# A minibinder against a Ner winged helix-turn-helix protein

The target was the Ner winged helix-turn-helix DNA-binding domain-containing protein of *Methylobrevis pamukkalensis*.

Target sequence: MVDMQTKTLTPQIPEKPAERRAWIKFQLELRGTTFTGLAAELGVTLQAVSNTAFGRPNNRVEARLAQEIGVPQAALFSEHFDSNGQRIRALSARRRHVTPSTPTHNVEFPEAC

Starting 64-residue minibinder: SNANPSPAERERLMLRAVRHLSRAIKRGFSLDEIRRIIDRIVRRHPALRPFLAPLLQAAEPHFQ

The predicted pose of the binder on its target:
């Protein structure tokens, strides 16, 4: 038996990154839009939208995806928010500003997650 | 392939299911017909069951 509705009061959004990205794609297709279309509207690359749908932190793109689908951003990307519903800002602060003297100092984060 | 596809193959199968179901819904398939399609996909690819249930839920407003 499929137990879609027993866990939470929120929509049944997949938690695994690849499943969630495919689910987001489905929602957009039903509404007549695409990752490419949203990327153009936001002025970002297609890869930025696709990676954000996979779970890479990006507040602007996340908010737009959630808006297009009609769900709360914190429900769509729950791993980016704490138990109080506040965005975890440290996700973007992983860049190398801490100790520039190490062999890997000043390395920008190539990808989140 | 087998019952436990690689993560990459699983994602390809999920996207294929997304396209197939989107087309069926837009062509006017009933909710019962969509459920039958999903049942067939799950029988062939049991690993997709956790994904396909939320996909069906997301589709239901389009049948209202």

The site lay along a target helix bearing nonpolar Ala22, Trp23, Phe26 and Leu30, bordered by charged Glu19, Arg21 and Glu29. The binder met it with helices 1 and 3. All structures and outcomes here were computed, not measured. Each mutant binder was made from, and compared with, the best design so far, called the reference.

## Along the target helix

The first mutant changed Leu21 to Trp and Ala59 to Leu. The leucine had grazed target Phe26, and the alanine had rested against it. Predicted affinity was far lower, and no reliable pose emerged. Crowding around Phe26 was plausible, though either mutation could have been responsible.

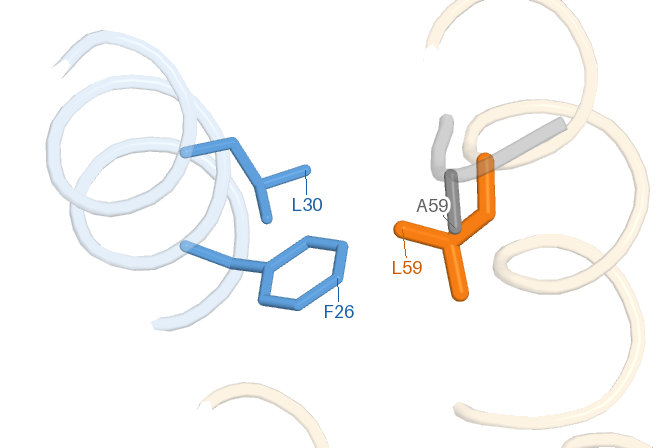
Ala59 to Leu, overlaid on the reference pose near target Phe26 and Leu30, with the old side chain gray, the new orange and target residues blue. These views use one predicted model apiece and draw its polar contacts as dashes; the text goes by what most predictions agree on, which may be fewer bonds.

Met14 to Gln was paired with Gln57 to Glu. Met14 had covered target Ala18 and Glu19, while Gln57 had brushed target Gln12. This mutant ranked far worse and could not be placed with confidence. Lost nonpolar packing may have mattered, as may the added charge.

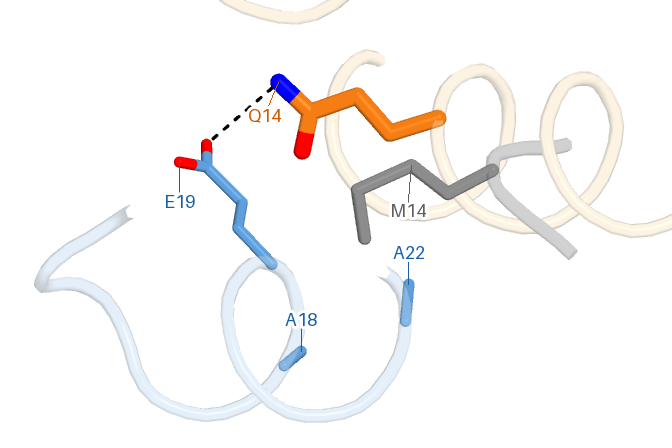
Met14 to Gln beside target Ala18, Glu19 and Ala22.

Arg10 to Ala removed a side chain that lay against target Glu19 and formed a salt bridge with it. Predicted affinity fell sharply, leaving the pose uncertain. Since the mutation came alone, it suggested that this charge pair helped anchor the starting design.

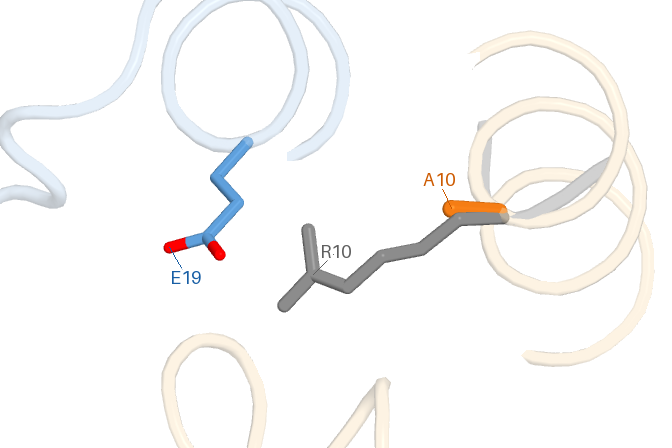
Arg10 to Ala, overlaid on the reference pose near target Glu19.

## The ends of the site

Ala3 to Pro, in a loop without lasting target contact, accompanied Ser22 to Ala, which removed a hydrogen bond to target Glu29. The mutant ranked better and became the reference. In a shifted pose, the new alanine nestled against target Phe26, Glu29 and Leu30. A nonpolar side chain probably suited this largely hydrophobic patch, although the proline's share was not isolated.

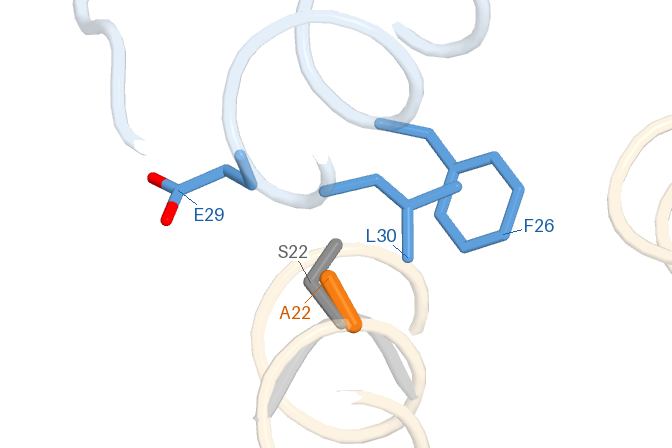
Ser22 to Ala near target Phe26, Glu29 and Leu30, with the old binder overlaid on the new pose.

Pro61 to Ile altered a helix 3 residue with no persistent target partner. Predicted affinity was much higher, and the mutation was carried forward. Ile61 packed against Leu9 and Pro11 in the loop preceding the target helix. As the pose shifted, binder Leu21 gained contact with target Phe26 while binder Ala59 lost its packing there. Binder Pro54 reached target Pro14, and binder Gln57 hydrogen-bonded to the backbone of target Thr10. Isoleucine likely offered the loop a hydrophobic surface, and removing proline may also have steadied helix 3.

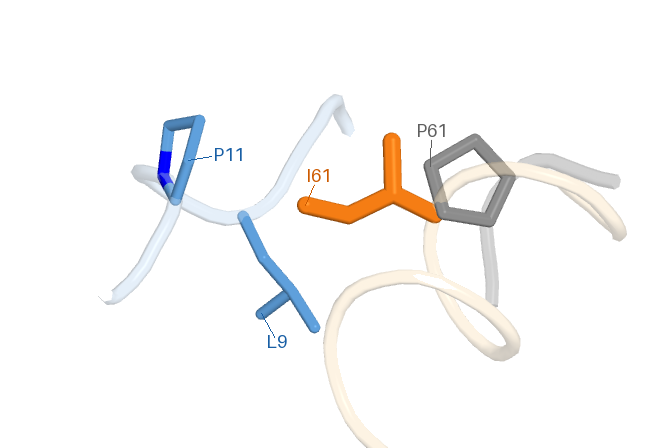
Pro61 to Ile beside target Leu9 and Pro11.

The next mutant combined Glu11 to Val with His62 to Ile. Glu11 had touched target Ala18 and formed a salt bridge with target Arg21; His62 had leaned on target Leu30. It ranked far worse, with no dependable pose. Losing the charge pair was one likely cause, but both replacements were also beta-branched, a shape that can destabilize helices.

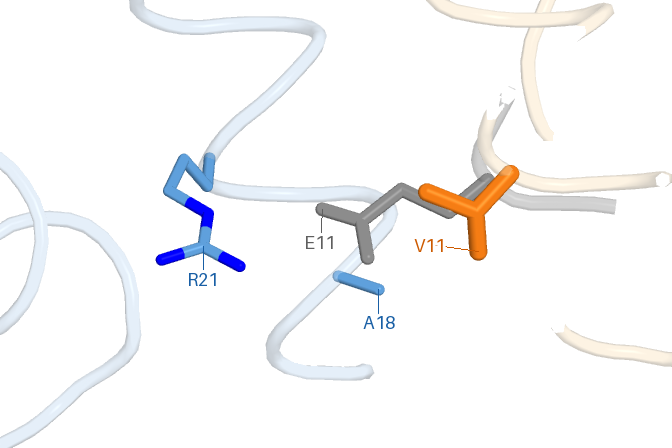
Glu11 to Val, overlaid on the reference pose near target Ala18 and Arg21.

## Helix 3 and the target loop

Ala58 to Ser added a hydroxyl to a residue resting on target Phe26. The ranking hardly moved, so alanine stayed. Serine kept that contact and hydrogen-bonded to target Trp23 and Gln27, perhaps only repaying the cost of taking its hydroxyl out of water.

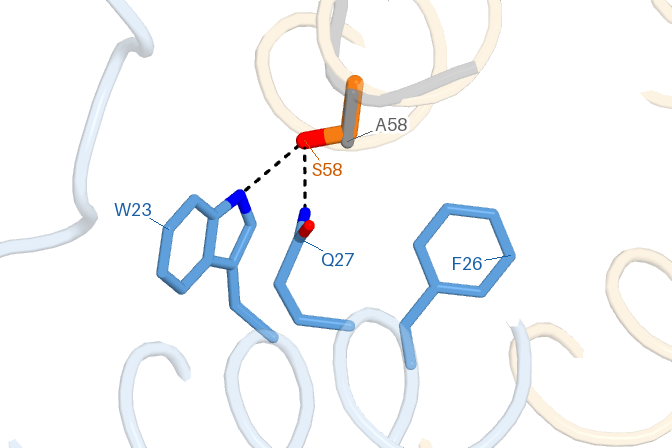
Ala58 to Ser among target Trp23, Phe26 and Gln27.

Gln64 to Ala shortened the binder's terminal residue, which had skimmed target Lys7 and Leu9. Predicted affinity was essentially unchanged, and the reference stood. Alanine still grazed Lys7, while binder Lys26 lost its hydrogen bond to the backbone of target Glu29. The terminal side chain apparently contributed little.

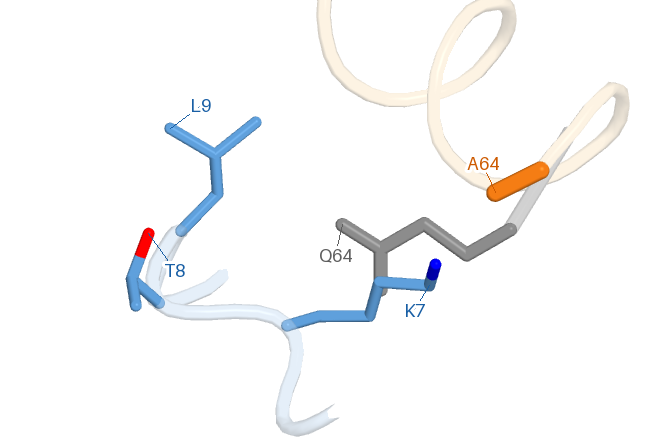
Gln64 to Ala near target Lys7, Thr8 and Leu9.

Val42 to Glu came with Pro54 to Phe. Val42, in helix 2, had no regular target contact, whereas Pro54 lay against target Gln12 and Pro14. Predicted affinity was higher, and both mutations entered the reference. Phe54 spanned target Gln12, Ile13 and Pro14, although binder Gln57 lost its bond to target Thr10. Broader coverage of the loop was the likeliest explanation, but the two mutations were not tested separately.

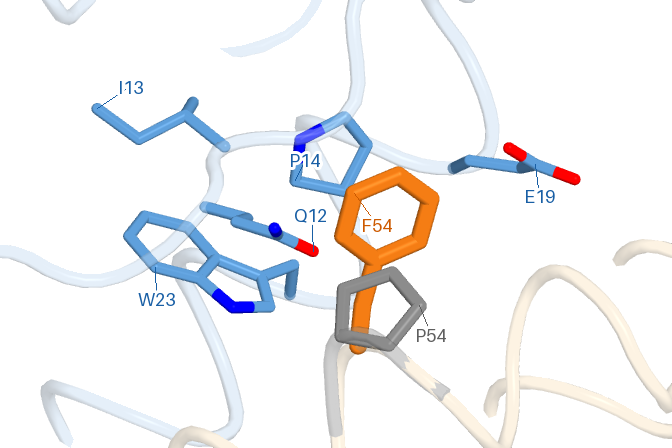
Pro54 to Phe near target Gln12, Ile13 and Pro14.

Phe51 to Trp enlarged a ring seated on target Glu19, Ala22 and Trp23. The mutant ranked level with the reference and was set aside. Tryptophan hydrogen-bonded to the Glu19 backbone but no longer packed against Trp23. Elsewhere, helix 3 gained contacts and helix 1 lost some, including the salt bridge from Lys26 to target Glu29, so the changes may have cancelled.

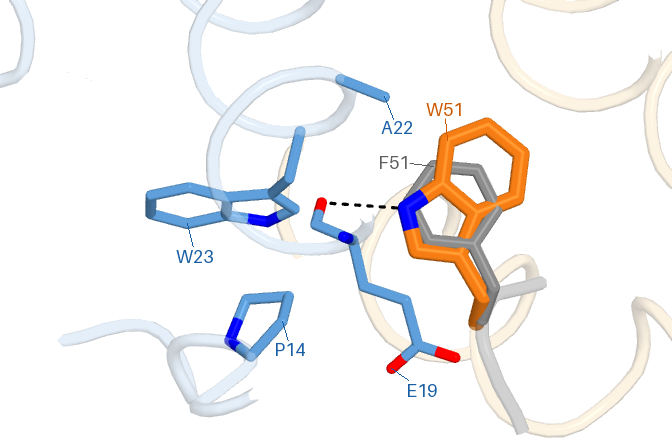
Phe51 to Trp beside target Glu19, Ala22 and Trp23.

## Around the rim

Ala22 to Met lengthened the binder residue touching target Phe26 and Glu29. With predicted affinity about the same, alanine was retained. Methionine also reached target Leu30, but binder Val18 left target Lys25 and the salt bridge to Glu29 disappeared. The position seemed to accept extra bulk without profiting from it.

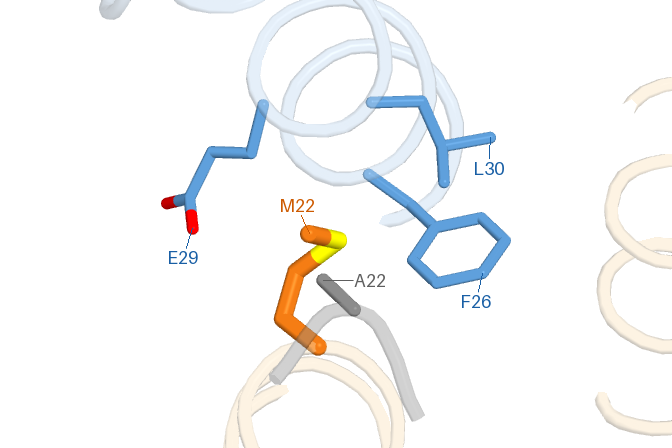
Binder Ala22 to Met near target Phe26, Glu29 and Leu30.

Glu11 to Gln neutralized the partner of target Arg21, while Phe54 to Tyr modified the ring covering target Gln12, Ile13 and Pro14. The pair ranked about the same and was not adopted. Tyrosine preserved the loop contacts, and glutamine only brushed target Ala18 and Arg21. The salt bridge thus appeared dispensable here, weakening it as the explanation for the earlier valine-containing mutant.

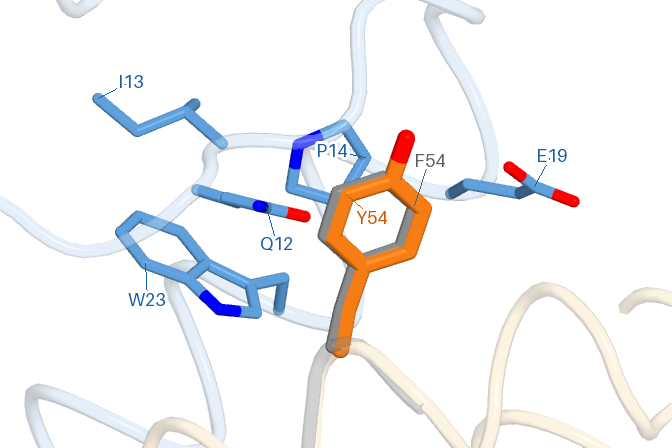
Phe54 to Tyr near target Gln12, Ile13 and Pro14.

Phe54 to Met exchanged that same ring for a flexible chain. Predicted affinity was lower, and phenylalanine stayed. Methionine held only target Pro14, suggesting that a broad aromatic face, whether Phe or Tyr, covered the loop better.

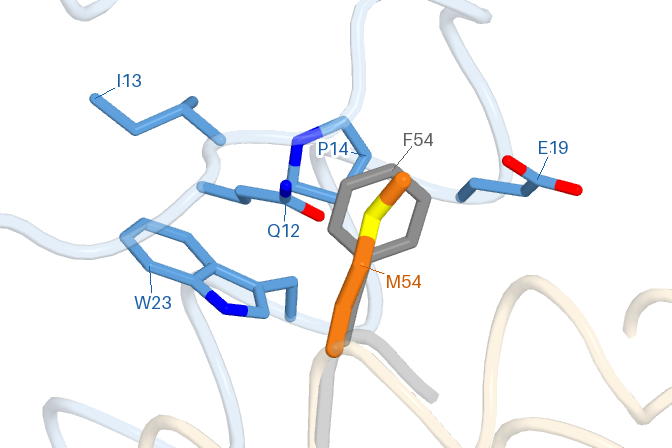
Phe54 to Met near target Gln12, Ile13 and Pro14.

Leu15 to Phe was combined with Lys26 to Val. The leucine had contacted target Ala22 and Lys25, and the lysine had paired with target Glu29. Little changed in the ranking, and the reference remained. Phenylalanine kept leucine's partners, valine scarcely reached target Glu29 and Leu30, and binder Leu21 slipped off target Phe26. This salt bridge also seemed nonessential.

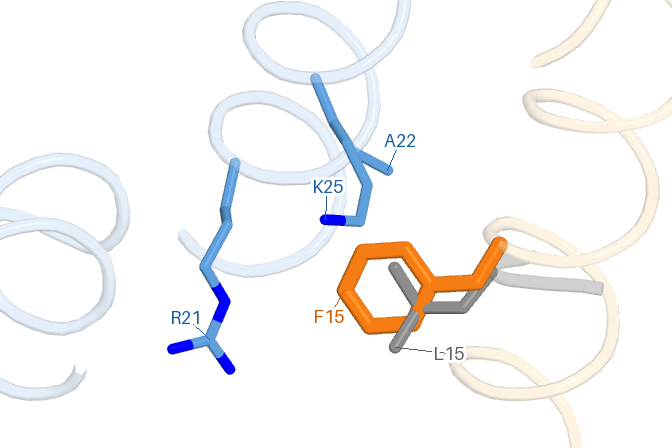
Leu15 to Phe beside target Arg21, Ala22 and Lys25.

## The hydrophobic center

Met14 to Phe changed the residue over target Ala18 and Glu19, and Ala58 to Met the one against target Phe26. This mutant ranked worse and was dropped. Phe14 added target Ala22, while Met58 added target Pro11, Trp23 and Gln27. However, binder Arg10 lost its salt bridge, and binder Val18 and Leu55 parted from target Lys25 and Trp23, respectively. The larger side chains may have displaced more useful contacts than they made.

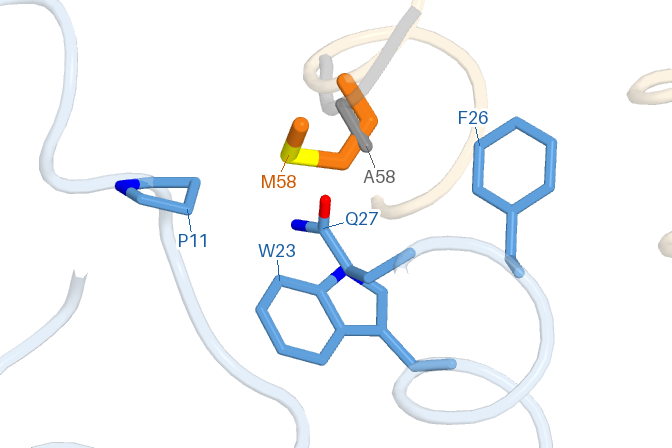
Ala58 to Met among target Pro11, Trp23, Phe26 and Gln27.

Val18 to Trp and Leu55 to Trp came together. Valine had fitted against target Ala22, Lys25 and Phe26, and leucine against target Trp23 and Phe26. Predicted affinity was far lower, and neither was kept. Trp18 hydrogen-bonded to the Lys25 backbone but left target Ala22, which Trp55 now touched. Despite gains elsewhere, binder Leu15, Ala22 and Phe51 each lost packing, as though the large rings had disturbed a close fit.

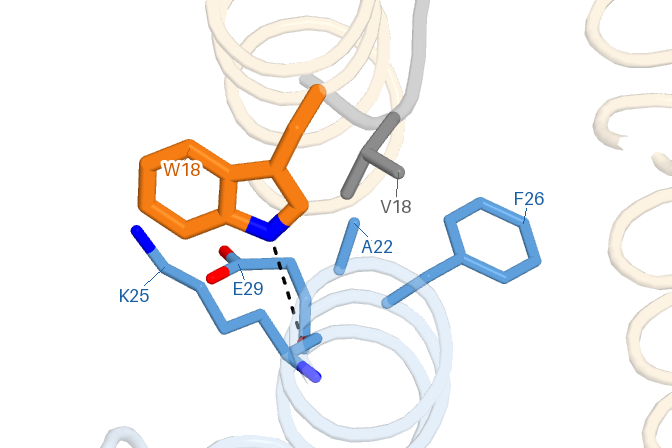
Val18 to Trp beside target Ala22, Lys25, Phe26 and Glu29.

Val18 to Phe replaced the same valine, alongside Ala59 to Ile at a position just grazing target Phe26. The mutant ranked far worse. The pose moved, with Phe18 trading target Ala22 for Glu29. Both new side chains pressed on Phe26, while binder Ile25 and Ala58 lost hold of it, again suggesting crowding by one or both mutations.

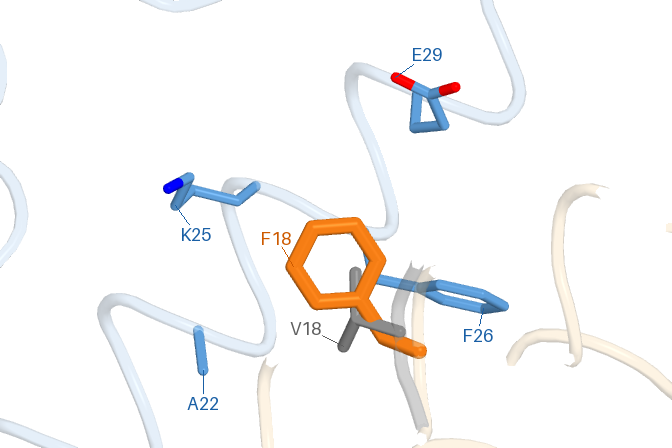
Val18 to Phe beside target Ala22, Lys25, Phe26 and Glu29.

## The whole interface

The best design carried Ala3 to Pro, Ser22 to Ala, Val42 to Glu, Pro54 to Phe and Pro61 to Ile. It ranked far better than the start, with a confidently predicted interface.

Final sequence: SNPNPSPAERERLMLRAVRHLARAIKRGFSLDEIRRIIDRIERRHPALRPFLAFLLQAAEIHFQ

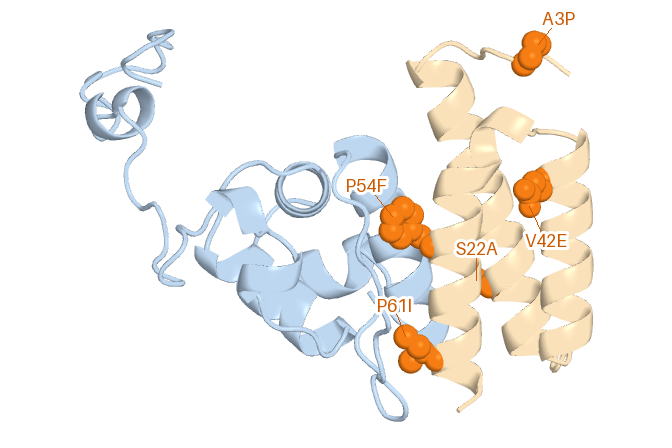
The final complex, with the target pale blue, the binder pale orange and side chains differing from the start as orange spheres.

The predictions favored a binder that covered both the target helix and the preceding loop. For the loop, they preferred hydrophobic Ile at binder position 61 and aromatic Phe or Tyr at 54. Around target Glu19, they supported Arg at 10, an aromatic ring at 51 and, less certainly, Met at 14. The salt bridges from binder positions 11 and 26 appeared more negotiable.

Around target Trp23 and Phe26, the predictions favored modest aliphatic side chains: binder Val18, Leu21, Ala22, Leu55, Ala58 and Ala59. Added bulk at 18, 21, 55, 58 or 59 looked best avoided, although that evidence came entirely from double mutants. Extra contacts or hydrogen bonds did not by themselves ensure higher predicted affinity.